Researcher: A histidine tucked between a proline and a pair of aspartates marks this site, on a GNAT-family acetyltransferase from Saliniramus.

The target sequence is: MSVIRPVRDGDAQDLFGLLTLCFAEYPGCFTDPHDDLPDLLRPASHAAENGIDFFVIEDDGGRVCASIAMDNPAPQTIEIHRLYVRPDCRGRGLARMLVDHVETRARAAGATRIILWSDTRFENAHALYEKRGYVRAPQARELGDVSGSVEWFFDKKL

The starting minibinder is: MTEFEAFERLADSAIRALEDKLADLRRARDPDEAKIAQLEEALARLKAILAERRREYERLGPEEYEEAMRERFERHGGRRR

Predicted complex (target, then binder):
Amino acid sequence: MSVIRPVRDGDAQDLFGLLTLCFAEYPGCFTDPHDDLPDLLRPASHAAENGIDFFVIEDDGGRVCASIAMDNPAPQTIEIHRLYVRPDCRGRGLARMLVDHVETRARAAGATRIILWSDTRFENAHALYEKRGYVRAPQARELGDVSGSVEWFFDKKL
Amino acid sequence: MTEFEAFERLADSAIRALEDKLADLRRARDPDEAKIAQLEEALARLKAILAERRREYERLGPEEYEEAMRERFERHGGRRR
């Protein structure tokens, strides 16, 4: 039975593992903990200091197996970050639950729009967002990271 | 503890996650050879990245390394993948 909870600073190790396993599914996609993930060193503290709501789901062993974060980069606009599900925990609707959680919170906060950037390689995430009414815009951005990542912009009107 | 040391400990956790996954895949009754090879490459690449960061840290020292790390993160616009 899956329960969404706020992140804790003690989740840092599980989150590094989660992101690393997710990136490893895609050829050429790597994590660089020193450069790409400085915000995850103390994830709850960083989130509190920066106006981020960051949620996780634990597996039956008490280890973090899924995540989502959200912030408010512009008036009435929520942005999704860090949507990940550990590969061995897929097929249980966890990503859908986490996106639903964010959308409910966004509407309760009076947001009229949700946006996100997703790596062009993350096809399962794209399919999830599109089925939920997110529309890919023509914008792309290059991150200049170790993975040579390019991201597409998605948005949804609420 | 320095930020470099904190990241090294978390990176060790990431290495262990890949190693554990590899061990599981290798133990499977019908091992997926392509997925095993992909994760072996991911593990090798992560280790190479960490070795490069360690060499950079040794060259710069703690203060200069932290500034370089901040500059790289700011170059990405503080984006959270």

Modeller: Every structure and outcome here is computed from modelled complexes, and none is measured. Swaps are always in the binder, and the partners we name belong to the target. Each variant is compared with the template, the best design so far.

Researcher: Take glutamate 3 to leucine with leucine 10 to arginine. Both touch Leu41, and position 10 also meets Ala12, Gln13 and Phe16. What's the verdict?

Modeller: Indifferent: no real change is predicted. The leucine only grazes Leu41. The arginine gives up Ala12 and Gln13 but hydrogen-bonds to the backbone of Pro33, Asp36 and Leu37, perhaps an even trade.

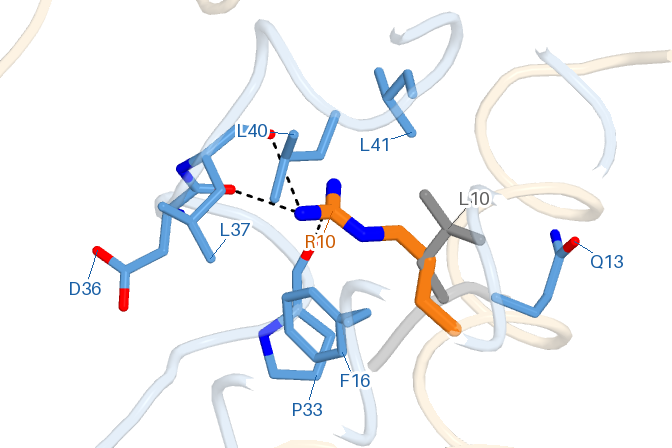
Leucine 10 to arginine near Phe16, Pro33, Asp36 and Leu37, with the old side chain gray, the new one orange and target residues blue. Throughout, dashed lines are the polar contacts of just the one model drawn; a bond that most other predictions lack is treated as absent in the text.

Researcher: Is phenylalanine 4 to leucine with alanine 14 to asparagine worth synthesizing? The phenylalanine has no steady partner; the alanine rests on Phe16 and Thr20.

Modeller: No, it is predicted to bind far worse. No reliable pose emerges, so contacts can't explain it, though a polar amide may sit poorly against Phe16.

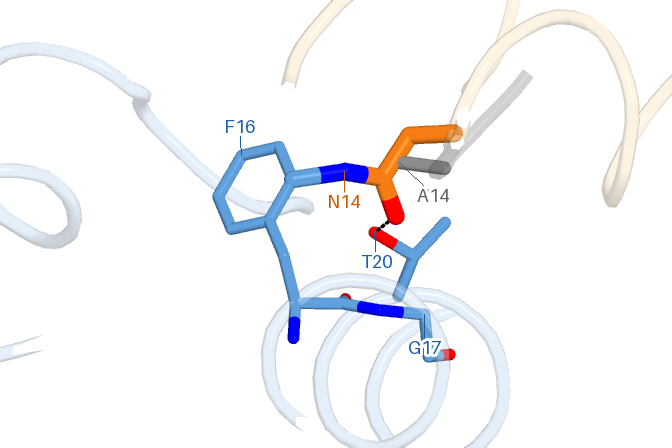
Alanine 14 to asparagine, with Phe16, Gly17 and Thr20.

Researcher: Which way does binding move with leucine 18 to serine and arginine 53 to lysine? The leucine touches Thr20; the arginine salt-bridges Asp32 and meets His34.

Modeller: Sharply downward, in the prediction. Serine hardly reaches Thr20 or Leu21, and lysine keeps His34 but loses Asp32. Either loss could matter.

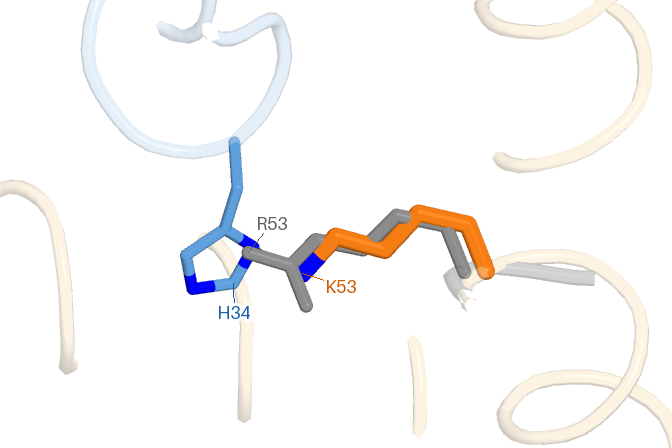
Arginine 53 to lysine near His34, with the old binder laid onto the new pose.

Researcher: And alanine 14 to asparagine with arginine 80 to glutamine? The alanine meets Phe16 and Thr20; the arginine touches Ile52, salt-bridges Asp71 and hydrogen-bonds to His81.

Modeller: Unfavorable: much weaker predicted binding. Asparagine trades Thr20 for a hydrogen bond to Gly17's backbone. Glutamine lies against His81 and Arg82 without either of arginine's bonds. Both variants with this asparagine fare badly, which casts suspicion on it without isolating it.

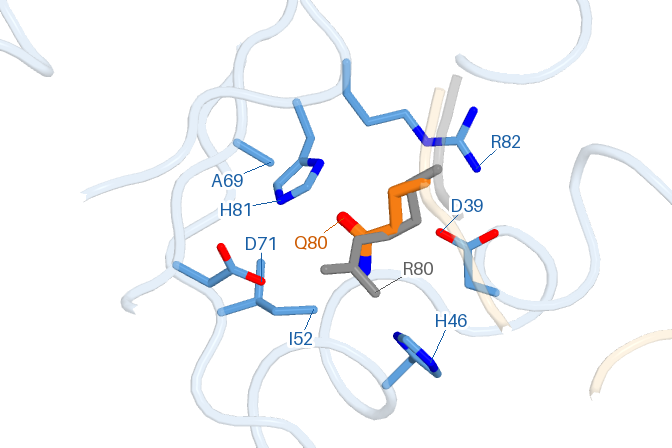
Arginine 80 to glutamine, with Ile52, Asp71, His81 and Arg82.

Researcher: Would you make leucine 18 to phenylalanine with arginine 72 to lysine? The leucine sits on Thr20, and the arginine just brushes Asp35.

Modeller: No, the model expects weaker binding. The ring adds Ala24 and the lysine meets His34, but the binder's Tyr65 loses its hydrogen bond to His34. Extra bulk may shift the fit.

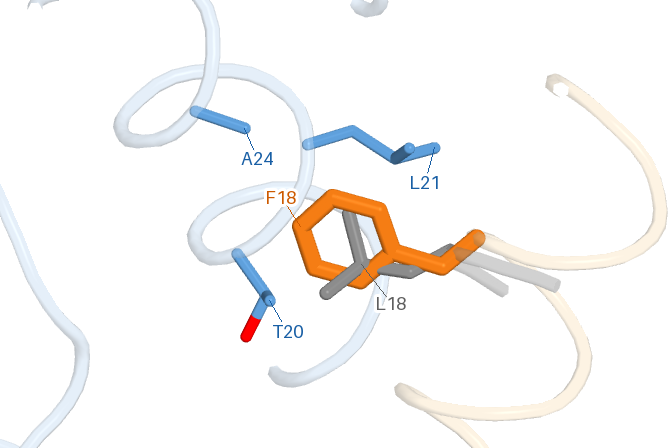
Leucine 18 to phenylalanine, with Thr20, Leu21 and Ala24.

Researcher: What if that same arginine 72 to lysine accompanies leucine 18 to aspartate, again at Thr20?

Modeller: Predicted binding falls steeply, and no dependable pose forms. Only position 18 differs from the previous variant, so aspartate fares worse than phenylalanine there, probably because burying a charge on this largely nonpolar patch is costly.

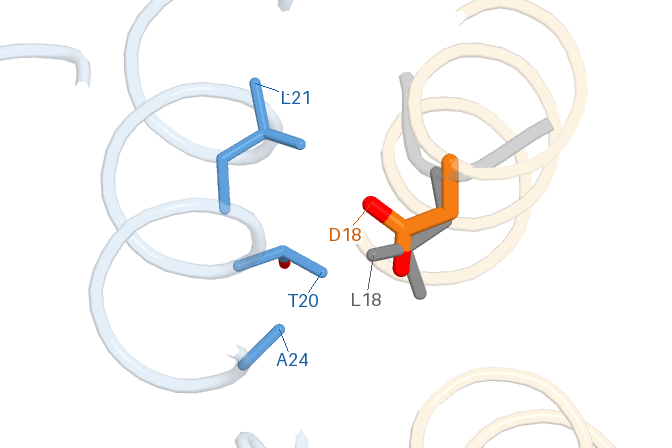
Leucine 18 to aspartate, laid onto the earlier design's pose, with Thr20, Leu21 and Ala24.

Researcher: What's the verdict on glutamine 38 to tyrosine with isoleucine 49 to glycine? The glutamine hydrogen-bonds to the backbone of Ala24 and Glu25 and touches Pro27; the isoleucine meets Asp32.

Modeller: Unfavorable: weaker binding is predicted. Tyrosine keeps the Glu25 bond but not the Ala24 one. Glycine loses Asp32, as does the binder's Arg53, and its flexibility may loosen the helix.

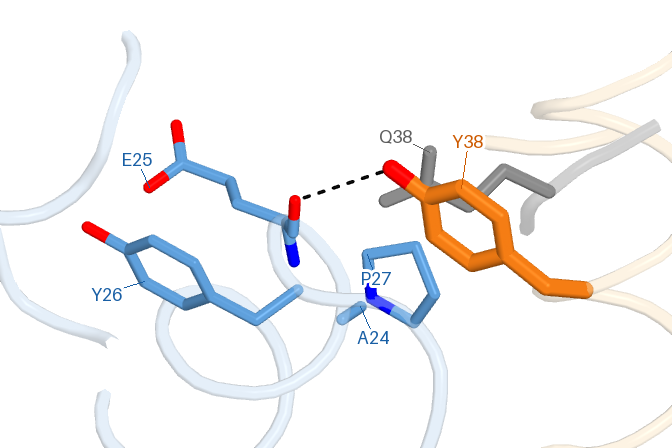
Glutamine 38 to tyrosine, with Ala24, Glu25 and Pro27.

Researcher: Is arginine 16 to glutamine with leucine 18 to phenylalanine worth making? The arginine has no steady contact; the leucine has Thr20.

Modeller: No, it is expected to bind worse. Glutamine finds no partner either, while the ring spreads over Thr20, Leu21 and Ala24. That the ring adds contact and loses twice suggests a poorer fit than leucine's.

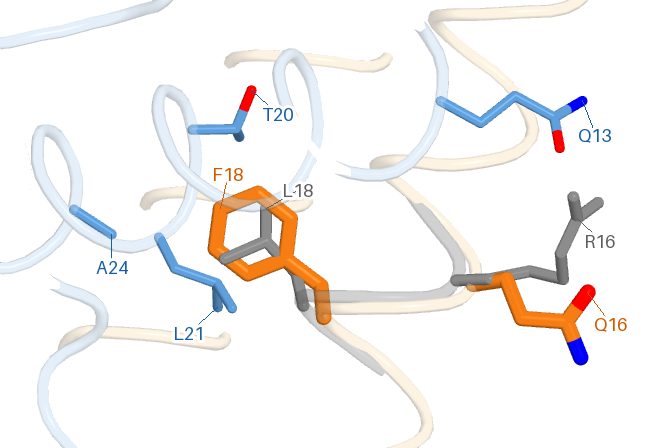
Leucine 18 to phenylalanine and arginine 16 to glutamine, with Gln13, Thr20, Leu21 and Ala24.

Researcher: Where does glutamine 38 to tyrosine with methionine 69 to tryptophan take binding? The glutamine has its backbone bonds and Pro27; the methionine lies on His34.

Modeller: Far downward, by prediction. Tryptophan gains a hydrogen bond to His34, but tyrosine keeps only Pro27. The lost backbone bonds may outweigh that gain, or tryptophan may crowd the site.

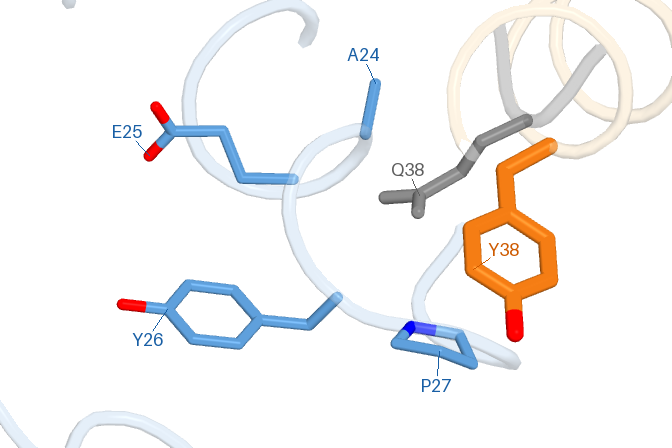
Glutamine 38 to tyrosine, with Ala24, Glu25, Tyr26 and Pro27.

Researcher: How about lysine 21 to tyrosine with arginine 53 to asparagine? The lysine grazes Leu21; the arginine salt-bridges Asp32 and touches His34.

Modeller: Favorable: much stronger predicted binding, and this becomes the template. Tyrosine rests on Leu21 and Pro87 and hydrogen-bonds to Glu25, plausibly suiting a nonpolar patch with an acidic edge. Asparagine keeps His34 and hydrogen-bonds to Asp32, so that salt bridge is dispensable here. The binder's Lys35 also pairs with Glu25. Neither swap can claim sole credit.

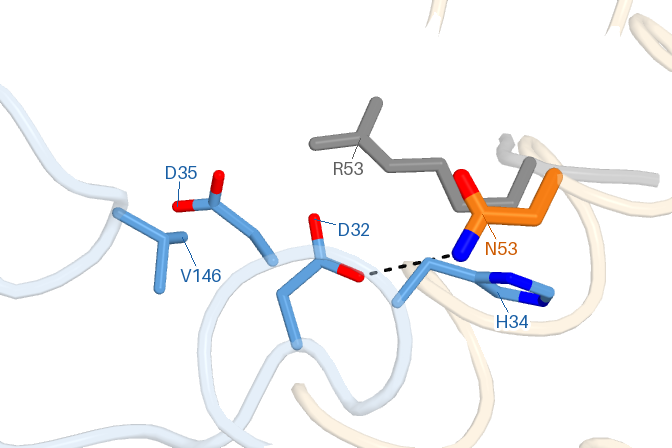
Arginine 53 to asparagine, with Asp32 and His34.

Researcher: Should I synthesize leucine 10 to isoleucine with tyrosine 21 to glutamate? The leucine covers Ala12, Gln13, Phe16 and Leu41; the tyrosine has Leu21, Glu25 and Pro87.

Modeller: No, weaker binding is predicted. Isoleucine exchanges Leu41 for Leu37. Glutamate retains only Leu21, and its charge may be repelled by Glu25.

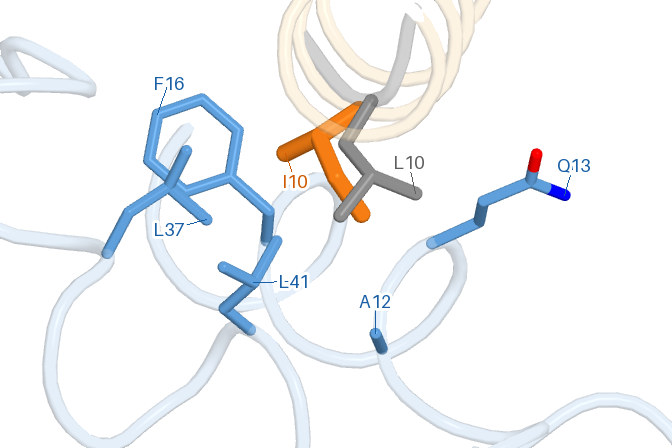
Leucine 10 to isoleucine, with Ala12, Gln13, Phe16, Leu37 and Leu41.

Researcher: Which direction for glutamine 38 to tryptophan with arginine 80 to phenylalanine? The glutamine bonds to the Ala24 and Glu25 backbone and touches Tyr26 and Pro27. The arginine meets Asp39 and bonds to Asp71 and His81.

Modeller: Steeply downward, the model says. Tryptophan spreads as far as Phe30 but loses the Glu25 bond. Phenylalanine adds Ile52 and Arg82 but forfeits both polar links. Broader packing apparently fails to compensate.

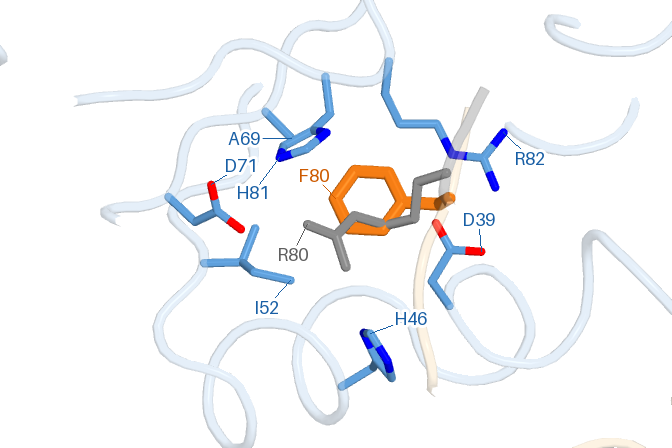
Arginine 80 to phenylalanine, with Asp39, Ile52, Asp71, His81 and Arg82.

Researcher: Your verdict on phenylalanine 4 to threonine with glutamine 38 to phenylalanine? Position 4 now touches His34, and the glutamine has those same backbone bonds.

Modeller: Unfavorable: far weaker binding is predicted. Threonine loses His34. The new ring lies along Glu25, Tyr26 and Pro27 without hydrogen bonds, and the binder's Tyr21 loses its bond to Glu25. Rings seem ill-suited to position 38, though each comes with another swap.

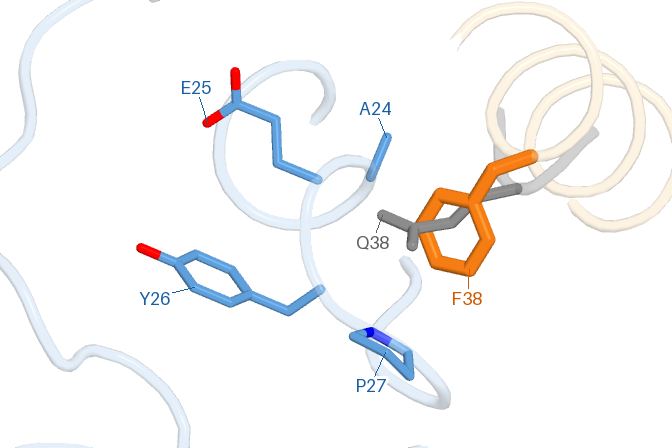
Glutamine 38 to phenylalanine, with Glu25, Tyr26 and Pro27.

Researcher: Is alanine 6 to glutamate with glutamine 38 to asparagine worth making? The alanine scarcely reaches Leu41; the glutamine still bonds to Ala24 and Glu25.

Modeller: Yes, likely worth it: predicted binding improves, and this is the new template. Glutamate leans on Leu41 and salt-bridges Arg42. Asparagine keeps the Glu25 backbone bond and lies against Glu25, Tyr26 and Pro27. The new charge pair and the compact amide could both contribute.

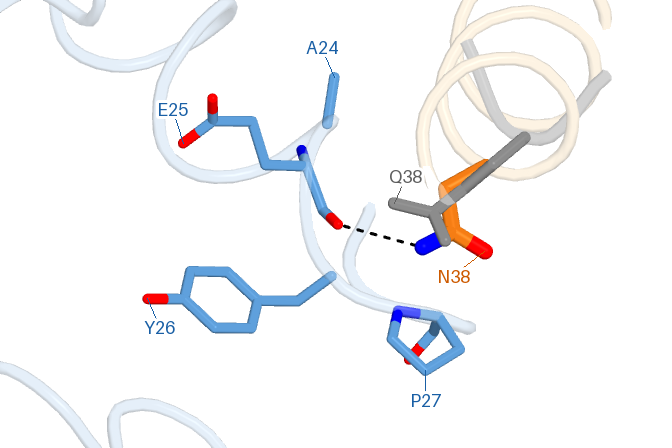
Glutamine 38 to asparagine, with Ala24, Glu25, Tyr26 and Pro27.

Researcher: Does asparagine 38 to glutamine with histidine 76 to arginine move binding? The asparagine bonds to Glu25's backbone; the histidine bonds to Leu143's and touches Asp145.

Modeller: In the prediction it stays put, and so does the template. Glutamine regains Ala24, while arginine adds an Asp35 salt bridge and a Gly144 backbone bond. The binder's Ser13 loses its bond to Gln13, perhaps offsetting those gains. Either amide seems acceptable at 38.

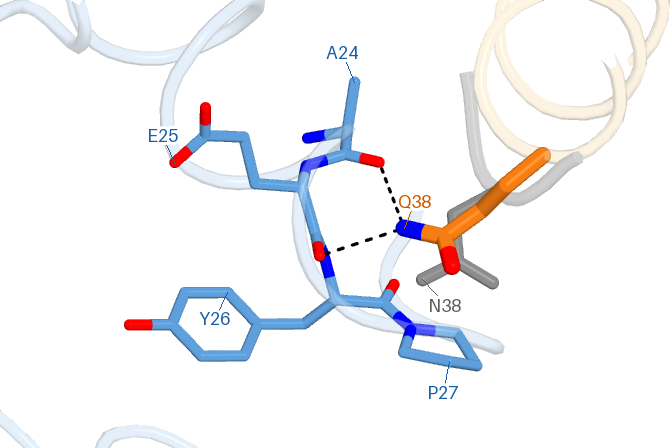
Asparagine 38 to glutamine, with Ala24, Glu25 and Pro27.

Researcher: What's the verdict on phenylalanine 7 to leucine with alanine 14 to methionine? The phenylalanine touches Phe16, Pro33, His34, Pro38 and Leu41; the alanine, Thr20.

Modeller: Indifferent: predicted binding holds level. Leucine drops Pro33, while methionine reaches it along with Phe16, Thr31 and Leu37, possibly compensating. Position 14 can accept bulk here, so any trouble with asparagine is more likely about polarity.

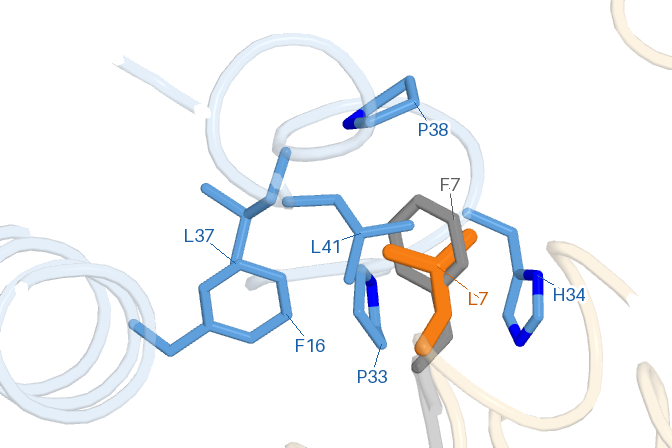
Phenylalanine 7 to leucine, with Phe16, Pro33, His34, Pro38 and Leu41.

Researcher: Which design comes out best?

Modeller: The template carrying Glu6, Tyr21, Asn38 and Asn53. It has a confidently modelled interface and is predicted to bind far better than the start.

Its sequence is: MTEFEEFERLADSAIRALEDYLADLRRARDPDEAKIANLEEALARLKAILAENRREYERLGPEEYEEAMRERFERHGGRRR

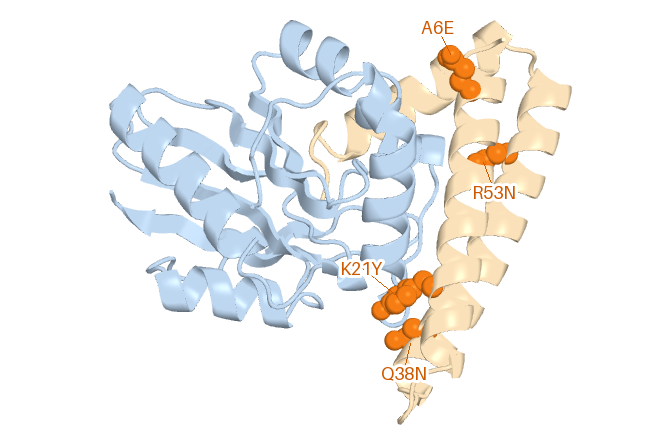
The whole final complex, with the target pale blue, the binder pale orange and side chains that differ from the start as orange spheres.

Researcher: What does this target want from a binder?

Modeller: The predictions favor nonpolar side chains at binder positions 7, 14 and 18, along the target surface formed by Phe16, Thr20, Leu21 and Leu41, with leucine at 10, though arginine seems tolerated there. They favor tyrosine at 21 and an amide at 38 around Glu25, asparagine at 53 facing Asp32 and His34, and glutamate at 6 facing Arg42. The binder's tail keeps Arg80 beside Asp39, and Arg81 pairs with Asp36 and Asp145.

With the caution that swaps come in pairs, the predictions argue against asparagine at 14; serine, aspartate or phenylalanine at 18; glutamate at 21; rings at 38; and glutamine or phenylalanine at 80. Matching the local chemistry appears to count for more than adding contact.